# Mutating a minibinder against a bacterial dehydratase

A valine flanked by small alanines sits midway along a mostly helical site on the target, a putative bacterial pterin-4-alpha-carbinolamine dehydratase.

Target sequence: MGTVDDATADVFVAAHPRWMKVSEPAALTAEFKCASFAAAMGFMTEIAIHADKLNHHPEWSNVYNRVTITLTTHDAGGLTELDLKLAEKIDAIAARNGV

Starting binder, 86 residues: SIMKQKAKVLKFLVKFLGDDLAELALKAAVQTFKKRDGSMNDEQKVQFVVKFFKKLAKAKKQKVTKKDEKEFISLLKELLPLIKAQ

Co-folded model of the target and the binder:
């Protein structure tokens, strides 16, 4: 699977304002503020279920109720369609959970 | 209606980008038009959307004529005030 072109990545972040492009390597990053530590764990757990289904997993951390998520495809050296797909799924999960 | 105008814009975009990328481009246009941080005026918003459409079309090796560009601008100028009225 090859990397997405720069125009597609630019339009993706324009369409999904939570996400920002970063470089070295090319990646998407977003921060989510949950209602509590337990809500953050539930949010991450729901994401984990979908990540396993896609066989594509985020790089992430939390500090208390703040979850930071970075998406990239290491084997490709940048962003692929899987990164975009997972980012959209995360936004949908966040919306369902009031995040 | 906003729904009717969105459908017209989407139909135009599908001709150049296919279904999935056209949906993404429409979503980006709507988010651009919703911005209220003062970073762009209405003309700048339209030009920004036209710019990213042309970049996407180029990436898909689809030609955009001057007539196509004028048609897109016309469709966007009808959509923008409907988004602002929300």
């Amino acid at each position: 699977m090859g990397t997405v072109d720069d125009a597609t990545a630019d339009v993706f972040v324009a369409a999904h304002p939570r996400w920002m492009k970063v470089s070295e390597p090319a990646a998407l990053t977003a921060e989510f503020k949950c209602a509590s530590f337990a809500a953050a764990m539930g949010f991450m757990t729901e994401i984990a279920i979908h990540a396993d289904k896609l066989n594509h997993h985020p790089e992430w951390s939390n500090v208390y109720n703040r979850v930071t998520i970075t998406l990239t495809t290491h084997d490709a050296g940048g962003l692929t369609e899987l990164d975009l797909k997972l980012a959209e799924k995360i936004d949908a999960i966040a919306a369902r959970n009031g995040v | 209606s906003i729904m009717k105008q969105k459908a017209k814009v989407l139909k135009f975009l599908v001709k150049f980008l296919g279904d999935d990328l056209a949906e993404l481009a429409l979503k980006a246009a709507v988010q651009t038009f919703k911005k209220r941080d003062g970073s762009m005026n209405d003309e700048q918003k339209v030009q920004f959307v036209v710019k990213f459409f042309k970049k996407l079309a180029k990436a898909k090796k689809q030609k955009v004529t001057k007539k196509d560009e004028k048609e897109f601008i016309s469709l966007l100028k009808e959509l923008l005030p409907l988004i602002k009225a929300q």

All structures and binding changes here are computed predictions, not measurements.

At the start, the binder meets the target through L24, K27, A28 and Q31 on its second helix, and F52 and L56 on its third. Each trial makes one mutation in the working design, the best binder so far.

## Q to R at position 31

Q: Is Q to R at position 31 a gain or a loss for binding?

A: A large predicted loss. Q31 lies against target A15 and P17, whereas the arginine variant has no reliable pose. A longer, charged side chain may suit this nonpolar spot poorly.

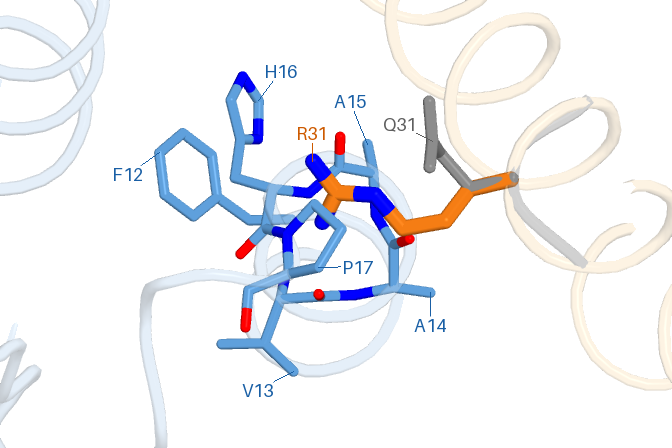
Q (gray) to R (orange) at position 31, overlaid on the earlier pose, with target A15, H16 and P17 in blue. These views use one predicted model apiece and draw its polar contacts as dashes; the description keeps to bonds found in a majority of the models.

## K to F at position 55

Q: K to F at position 55: keep or toss?

A: Toss; predicted binding worsens sharply. K55, on helix 3, grazes target A7 and D10. Phenylalanine leaves the docking uncertain, perhaps because it removes a positive charge near acidic D10.

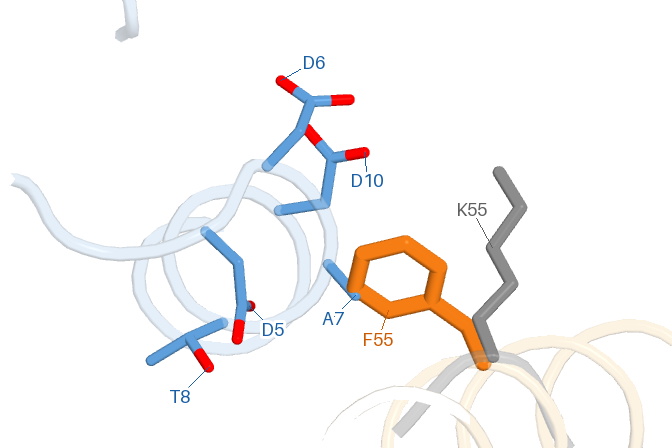
K to F at position 55, overlaid on the earlier pose, with target D6, A7 and D10.

## Q to E at position 62

Q: Does the binder bind better with Q to E at position 62?

A: No, predicted binding is about the same. Neither side chain at this loop position makes lasting target contact, so Q62 stays.

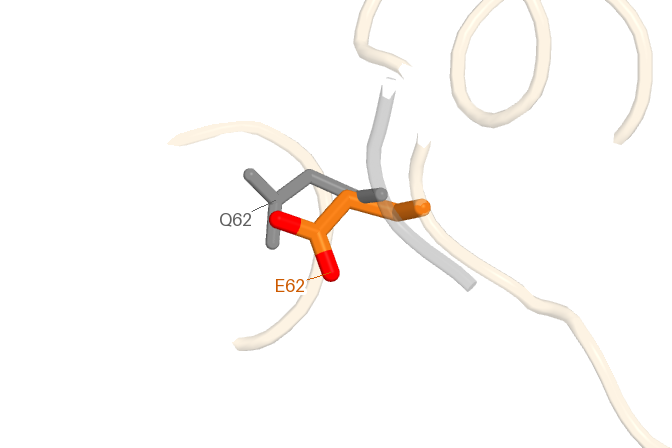
Q to E at position 62, with no target residue nearby.

## L to M at position 56

Q: Would L to M at position 56 disrupt binding?

A: Yes, binding is predicted to weaken. L56, on helix 3, rests on target A7 and V11. Methionine gives no dependable pose; though also nonpolar, it may be too long.

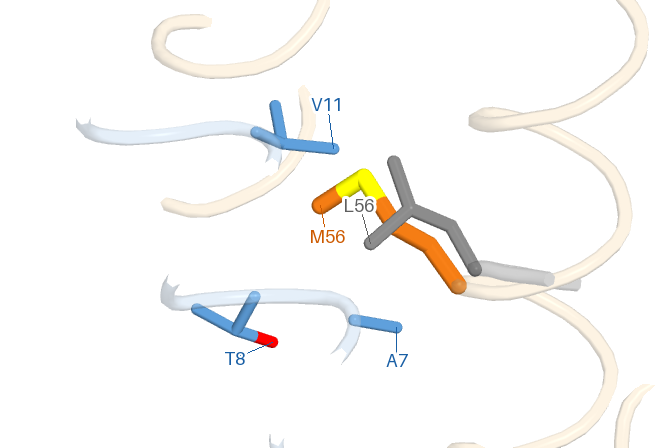
L to M at position 56, with target A7, T8 and V11.

## A to W at position 25

Q: What does A to W at position 25 do to complex formation?

A: It is predicted to be strongly disfavoured. A25, on helix 2, just brushes target V11. The tryptophan variant cannot be placed reliably, suggesting too little room for its rings.

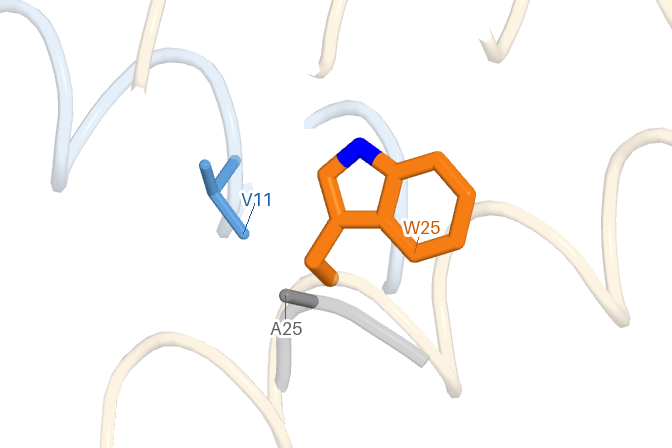
A to W at position 25, with target V11.

## A to L at position 28

Q: Does A to L at position 28 compromise recognition of the target?

A: Yes, modelled recognition suffers. A28 nestles against target A14 and A15, and facing methyl groups let helices approach closely. Leucine makes the pose uncertain, possibly by holding them apart.

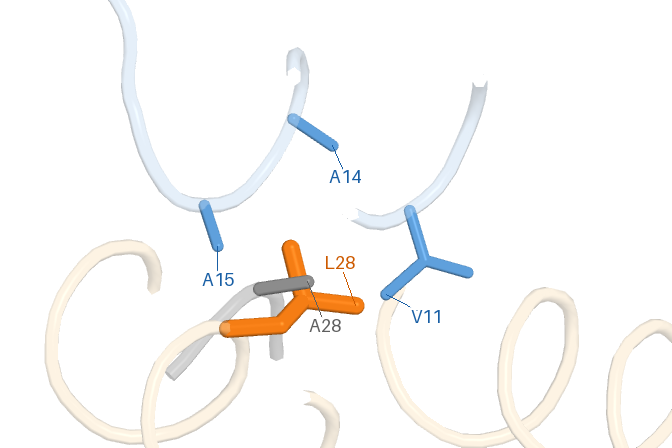
A to L at position 28, with target V11, A14 and A15.

## K to L at position 55

Q: Is K to L at position 55 a gain or a loss?

A: A predicted loss. Lysine's light contact with target A7 and D10 gives way to uncertain docking. Two nonpolar replacements now fare worse, suggesting that the charge matters.

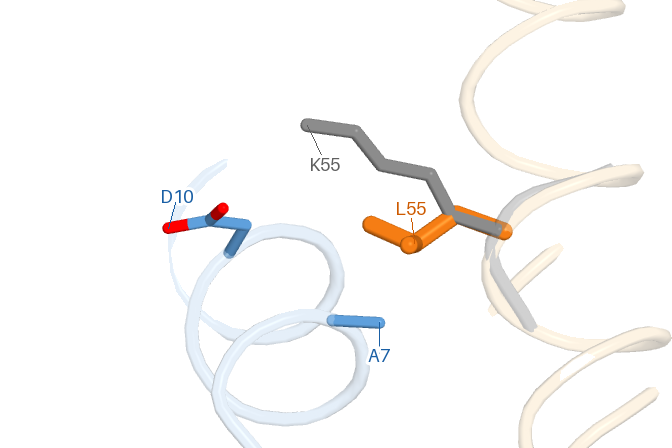
K to L at position 55, overlaid on the earlier pose, with target A7 and D10.

## L to M at position 21

Q: L to M at position 21: keep or toss?

A: Either; predicted binding hardly changes. L21, on helix 2, skims target T8. Methionine touches it more fully without evident benefit, so leucine stays.

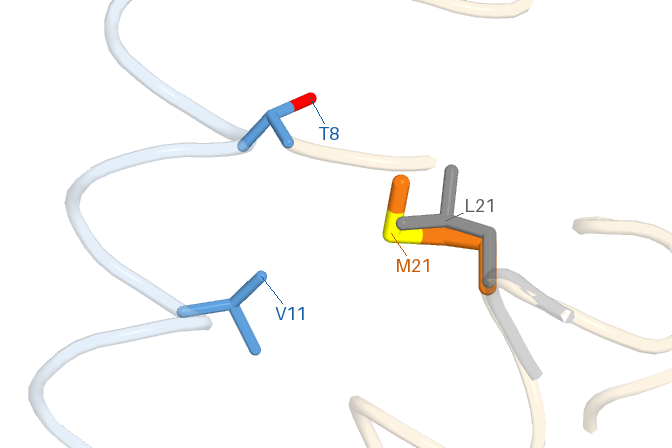
L to M at position 21, with target T8 and V11.

## L to Y at position 24

Q: Is binding better with L to Y at position 24?

A: No, it is predicted to be far worse. L24 sits against hydrophobic target V11 and F12. Tyrosine yields no trustworthy pose; its rigid, hydroxyl-tipped ring probably fits poorly there.

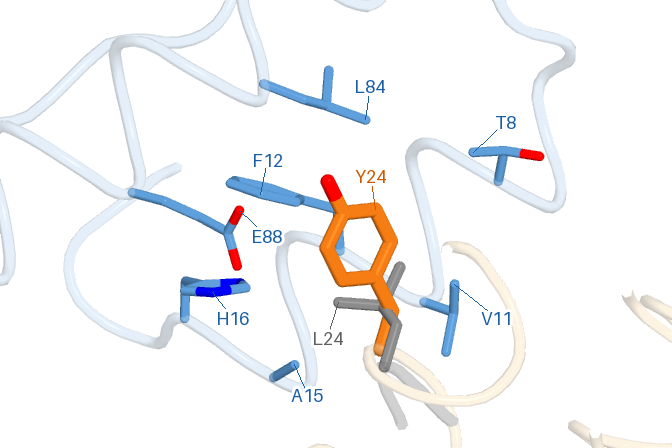
L to Y at position 24, with target V11, F12 and E88.

## L to N at position 24

Q: Would L to N at position 24 disrupt binding?

A: Yes, severe disruption is predicted. Packing against target V11 and F12 gives way to an uncertain pose. Asparagine is near leucine in size, so polarity is the likely problem.

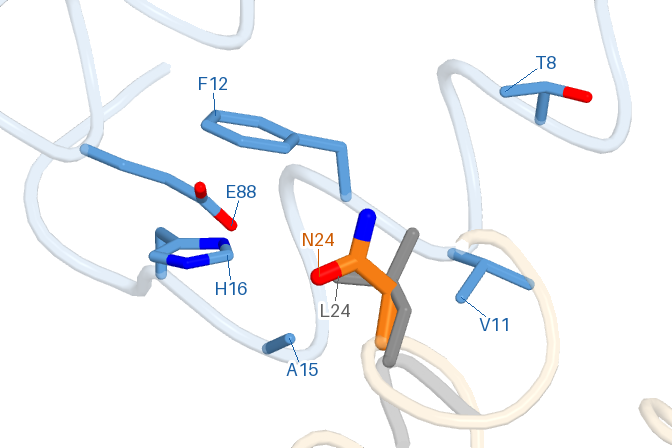
L to N at position 24, with target V11, F12 and A15.

## L to G at position 24

Q: What does L to G at position 24 do to complex formation?

A: It is predicted to be disfavoured, with no reliable pose. Glycine has no side chain to cover target V11 and F12, and may also loosen the binder's helix.

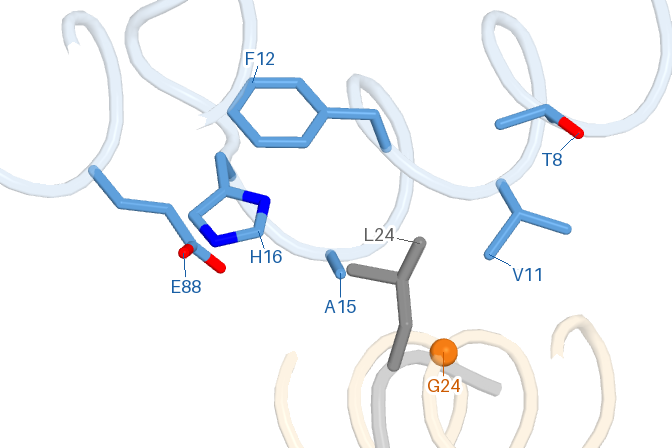
L to G at position 24, with target V11, F12 and A15.

## L to A at position 56

Q: Does L to A at position 56 compromise recognition?

A: No, predicted recognition improves greatly. Alanine only grazes target A7 and V11, where leucine presses against them, but contacts appear elsewhere: binder L21 reaches target V11, binder L24 reaches target A15, and binder F52 reaches target A14. Removing bulk plausibly lets the whole face settle closer. A56 enters the working design.

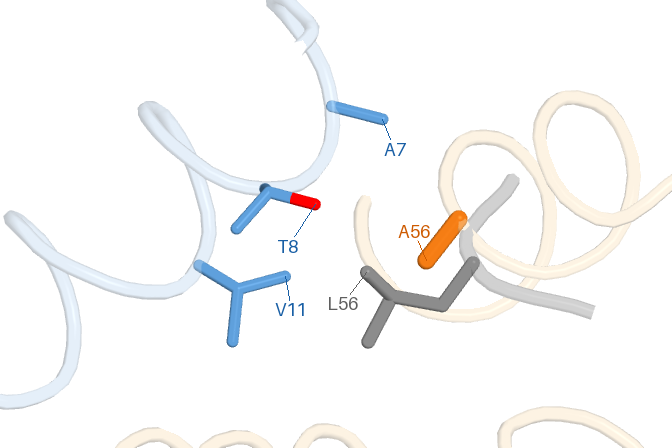
L to A at position 56, with target A7, T8 and V11.

## Q to E at position 44

Q: Is Q to E at position 44 a gain or a loss?

A: Seemingly neither; the prediction is a wash. This helix 3 position has no persistent target contact before or after, and Q44 stays.

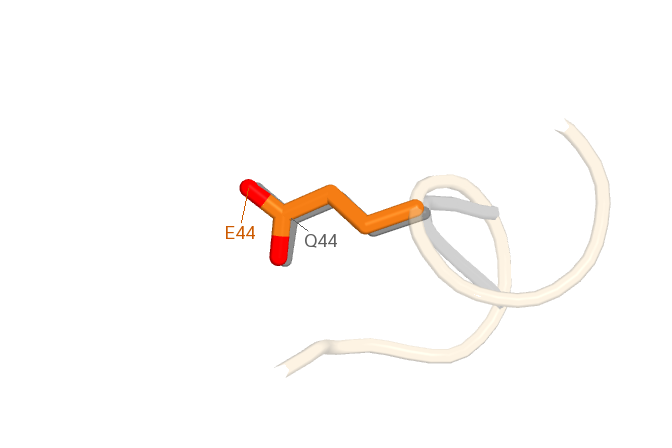
Q to E at position 44, with no target residue nearby.

## A to M at position 28

Q: A to M at position 28: keep or toss?

A: Toss; predicted binding falls steeply. Alanine's fit against target A14 and A15 gives way to uncertain docking. Even a flexible side chain seems too large here.

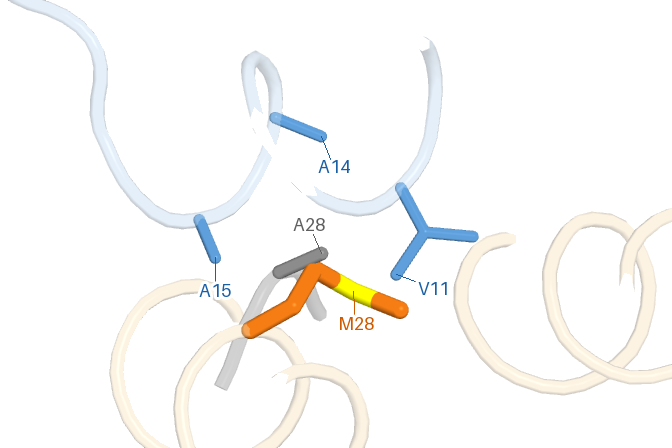
A to M at position 28, with target V11, A14 and A15.

## A to Y at position 28

Q: Is binding better with A to Y at position 28?

A: No, it is computed to be far worse, with no dependable pose. An aromatic ring probably cannot fit where alanine meets target A14 and A15.

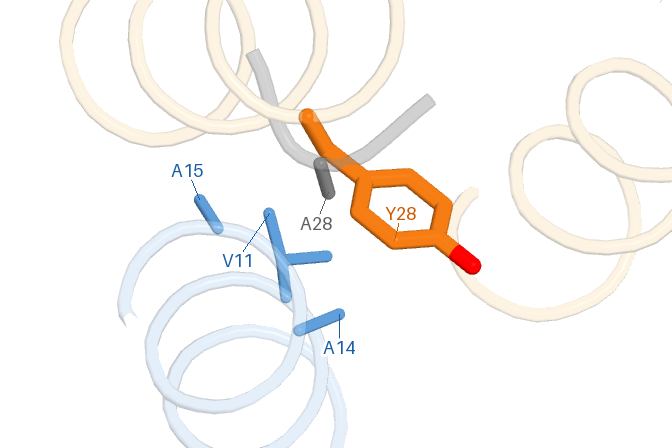
A to Y at position 28, with target V11, A14 and A15.

## A to L at position 28, alongside A56

Q: Would A to L at position 28 disrupt binding now that the binder carries A56?

A: Yes, the predicted loss is large. Replacing the alanine against target A14 and A15 again leaves the pose uncertain. Trimming position 56 apparently makes no room here.

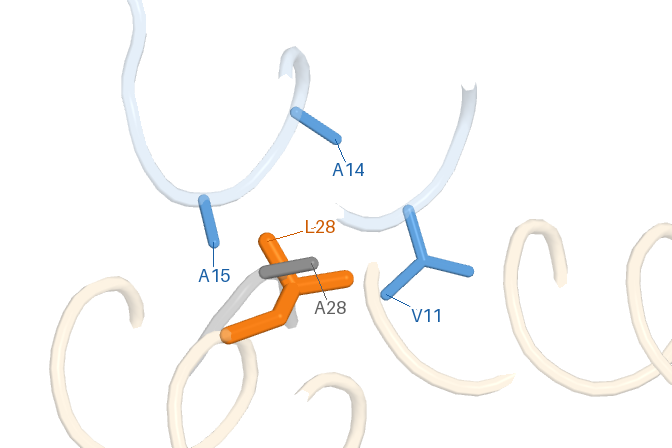
A to L at position 28, with target V11, A14 and A15.

## A to F at position 56

Q: What does A to F at position 56 do to complex formation?

A: It is predicted to be strongly disfavoured. Alanine's light touch on target A7 and V11 gives way to unreliable docking. Like leucine and methionine, phenylalanine is probably too bulky.

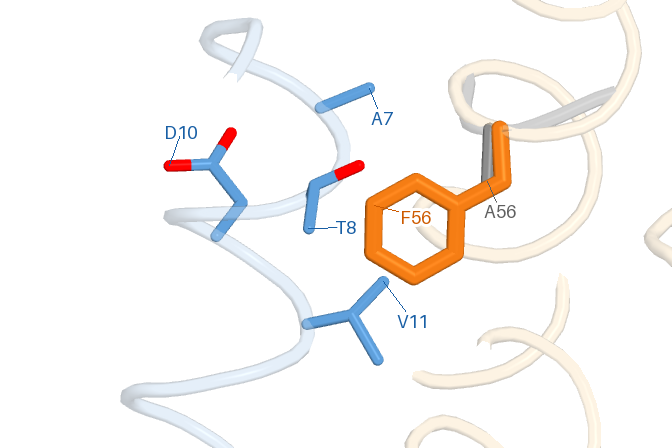
A to F at position 56, overlaid on the earlier pose, with target A7 and V11.

## F to L at position 52

Q: Does F to L at position 52 compromise recognition?

A: No, predicted recognition improves. F52 leans on target V11 and A14, while leucine lies against target D10. The smaller side chain may ease the approach of helix 3, though the contacts alone do not explain the gain. L52 enters the working design.

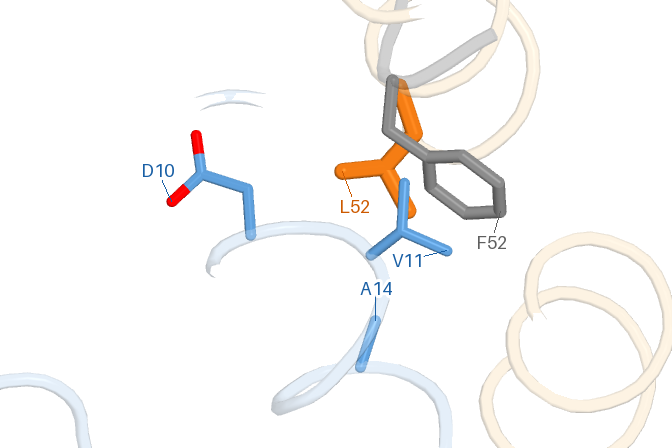
F to L at position 52, with target D10, V11 and A14.

## The resulting design

The best design combines L to A at position 56 with F to L at position 52. It has a confidently modelled interface and is predicted to bind far better than the start.

Final sequence: SIMKQKAKVLKFLVKFLGDDLAELALKAAVQTFKKRDGSMNDEQKVQFVVKLFKKAAKAKKQKVTKKDEKEFISLLKELLPLIKAQ

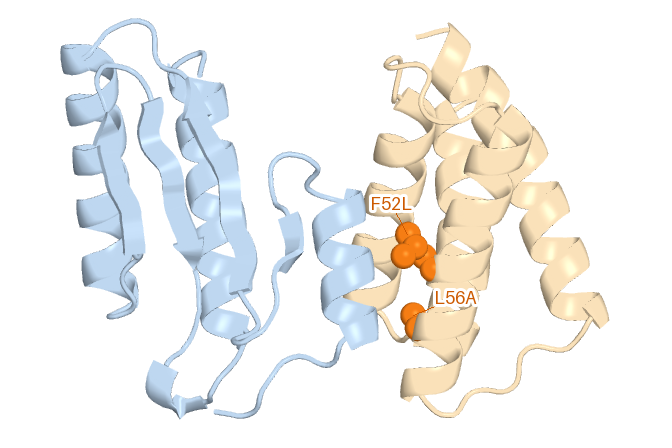
The final complex, with the target pale blue, the binder pale orange and the mutated side chains L52 and A56 as orange spheres.

## What this target wants

The predictions favour a compact, largely nonpolar face. On binder helix 2, L24 covers target V11, F12 and A15, and outperforms tyrosine, asparagine and glycine. Binder L21 meets target T8 and V11, at a position that tolerates methionine in the starting design. Alanine is preferred at position 25, and at position 28 opposite target A14 and A15. Binder Q31 rests on target A15 and P17, and binder K27 hydrogen-bonds to target H16, although no trial tests that bond.

On helix 3, the predictions favour alanine at position 56 and leucine at 52, while binder F48, also untested, contacts target A14. Binder K55 forms salt bridges with target D6 and D10 in the final model, which supports keeping a positive charge there despite the nearby like charge of target K21.

The predictions argue against bulk at binder positions 25, 28 and 56, arginine at 31, and nonpolar replacements at 55.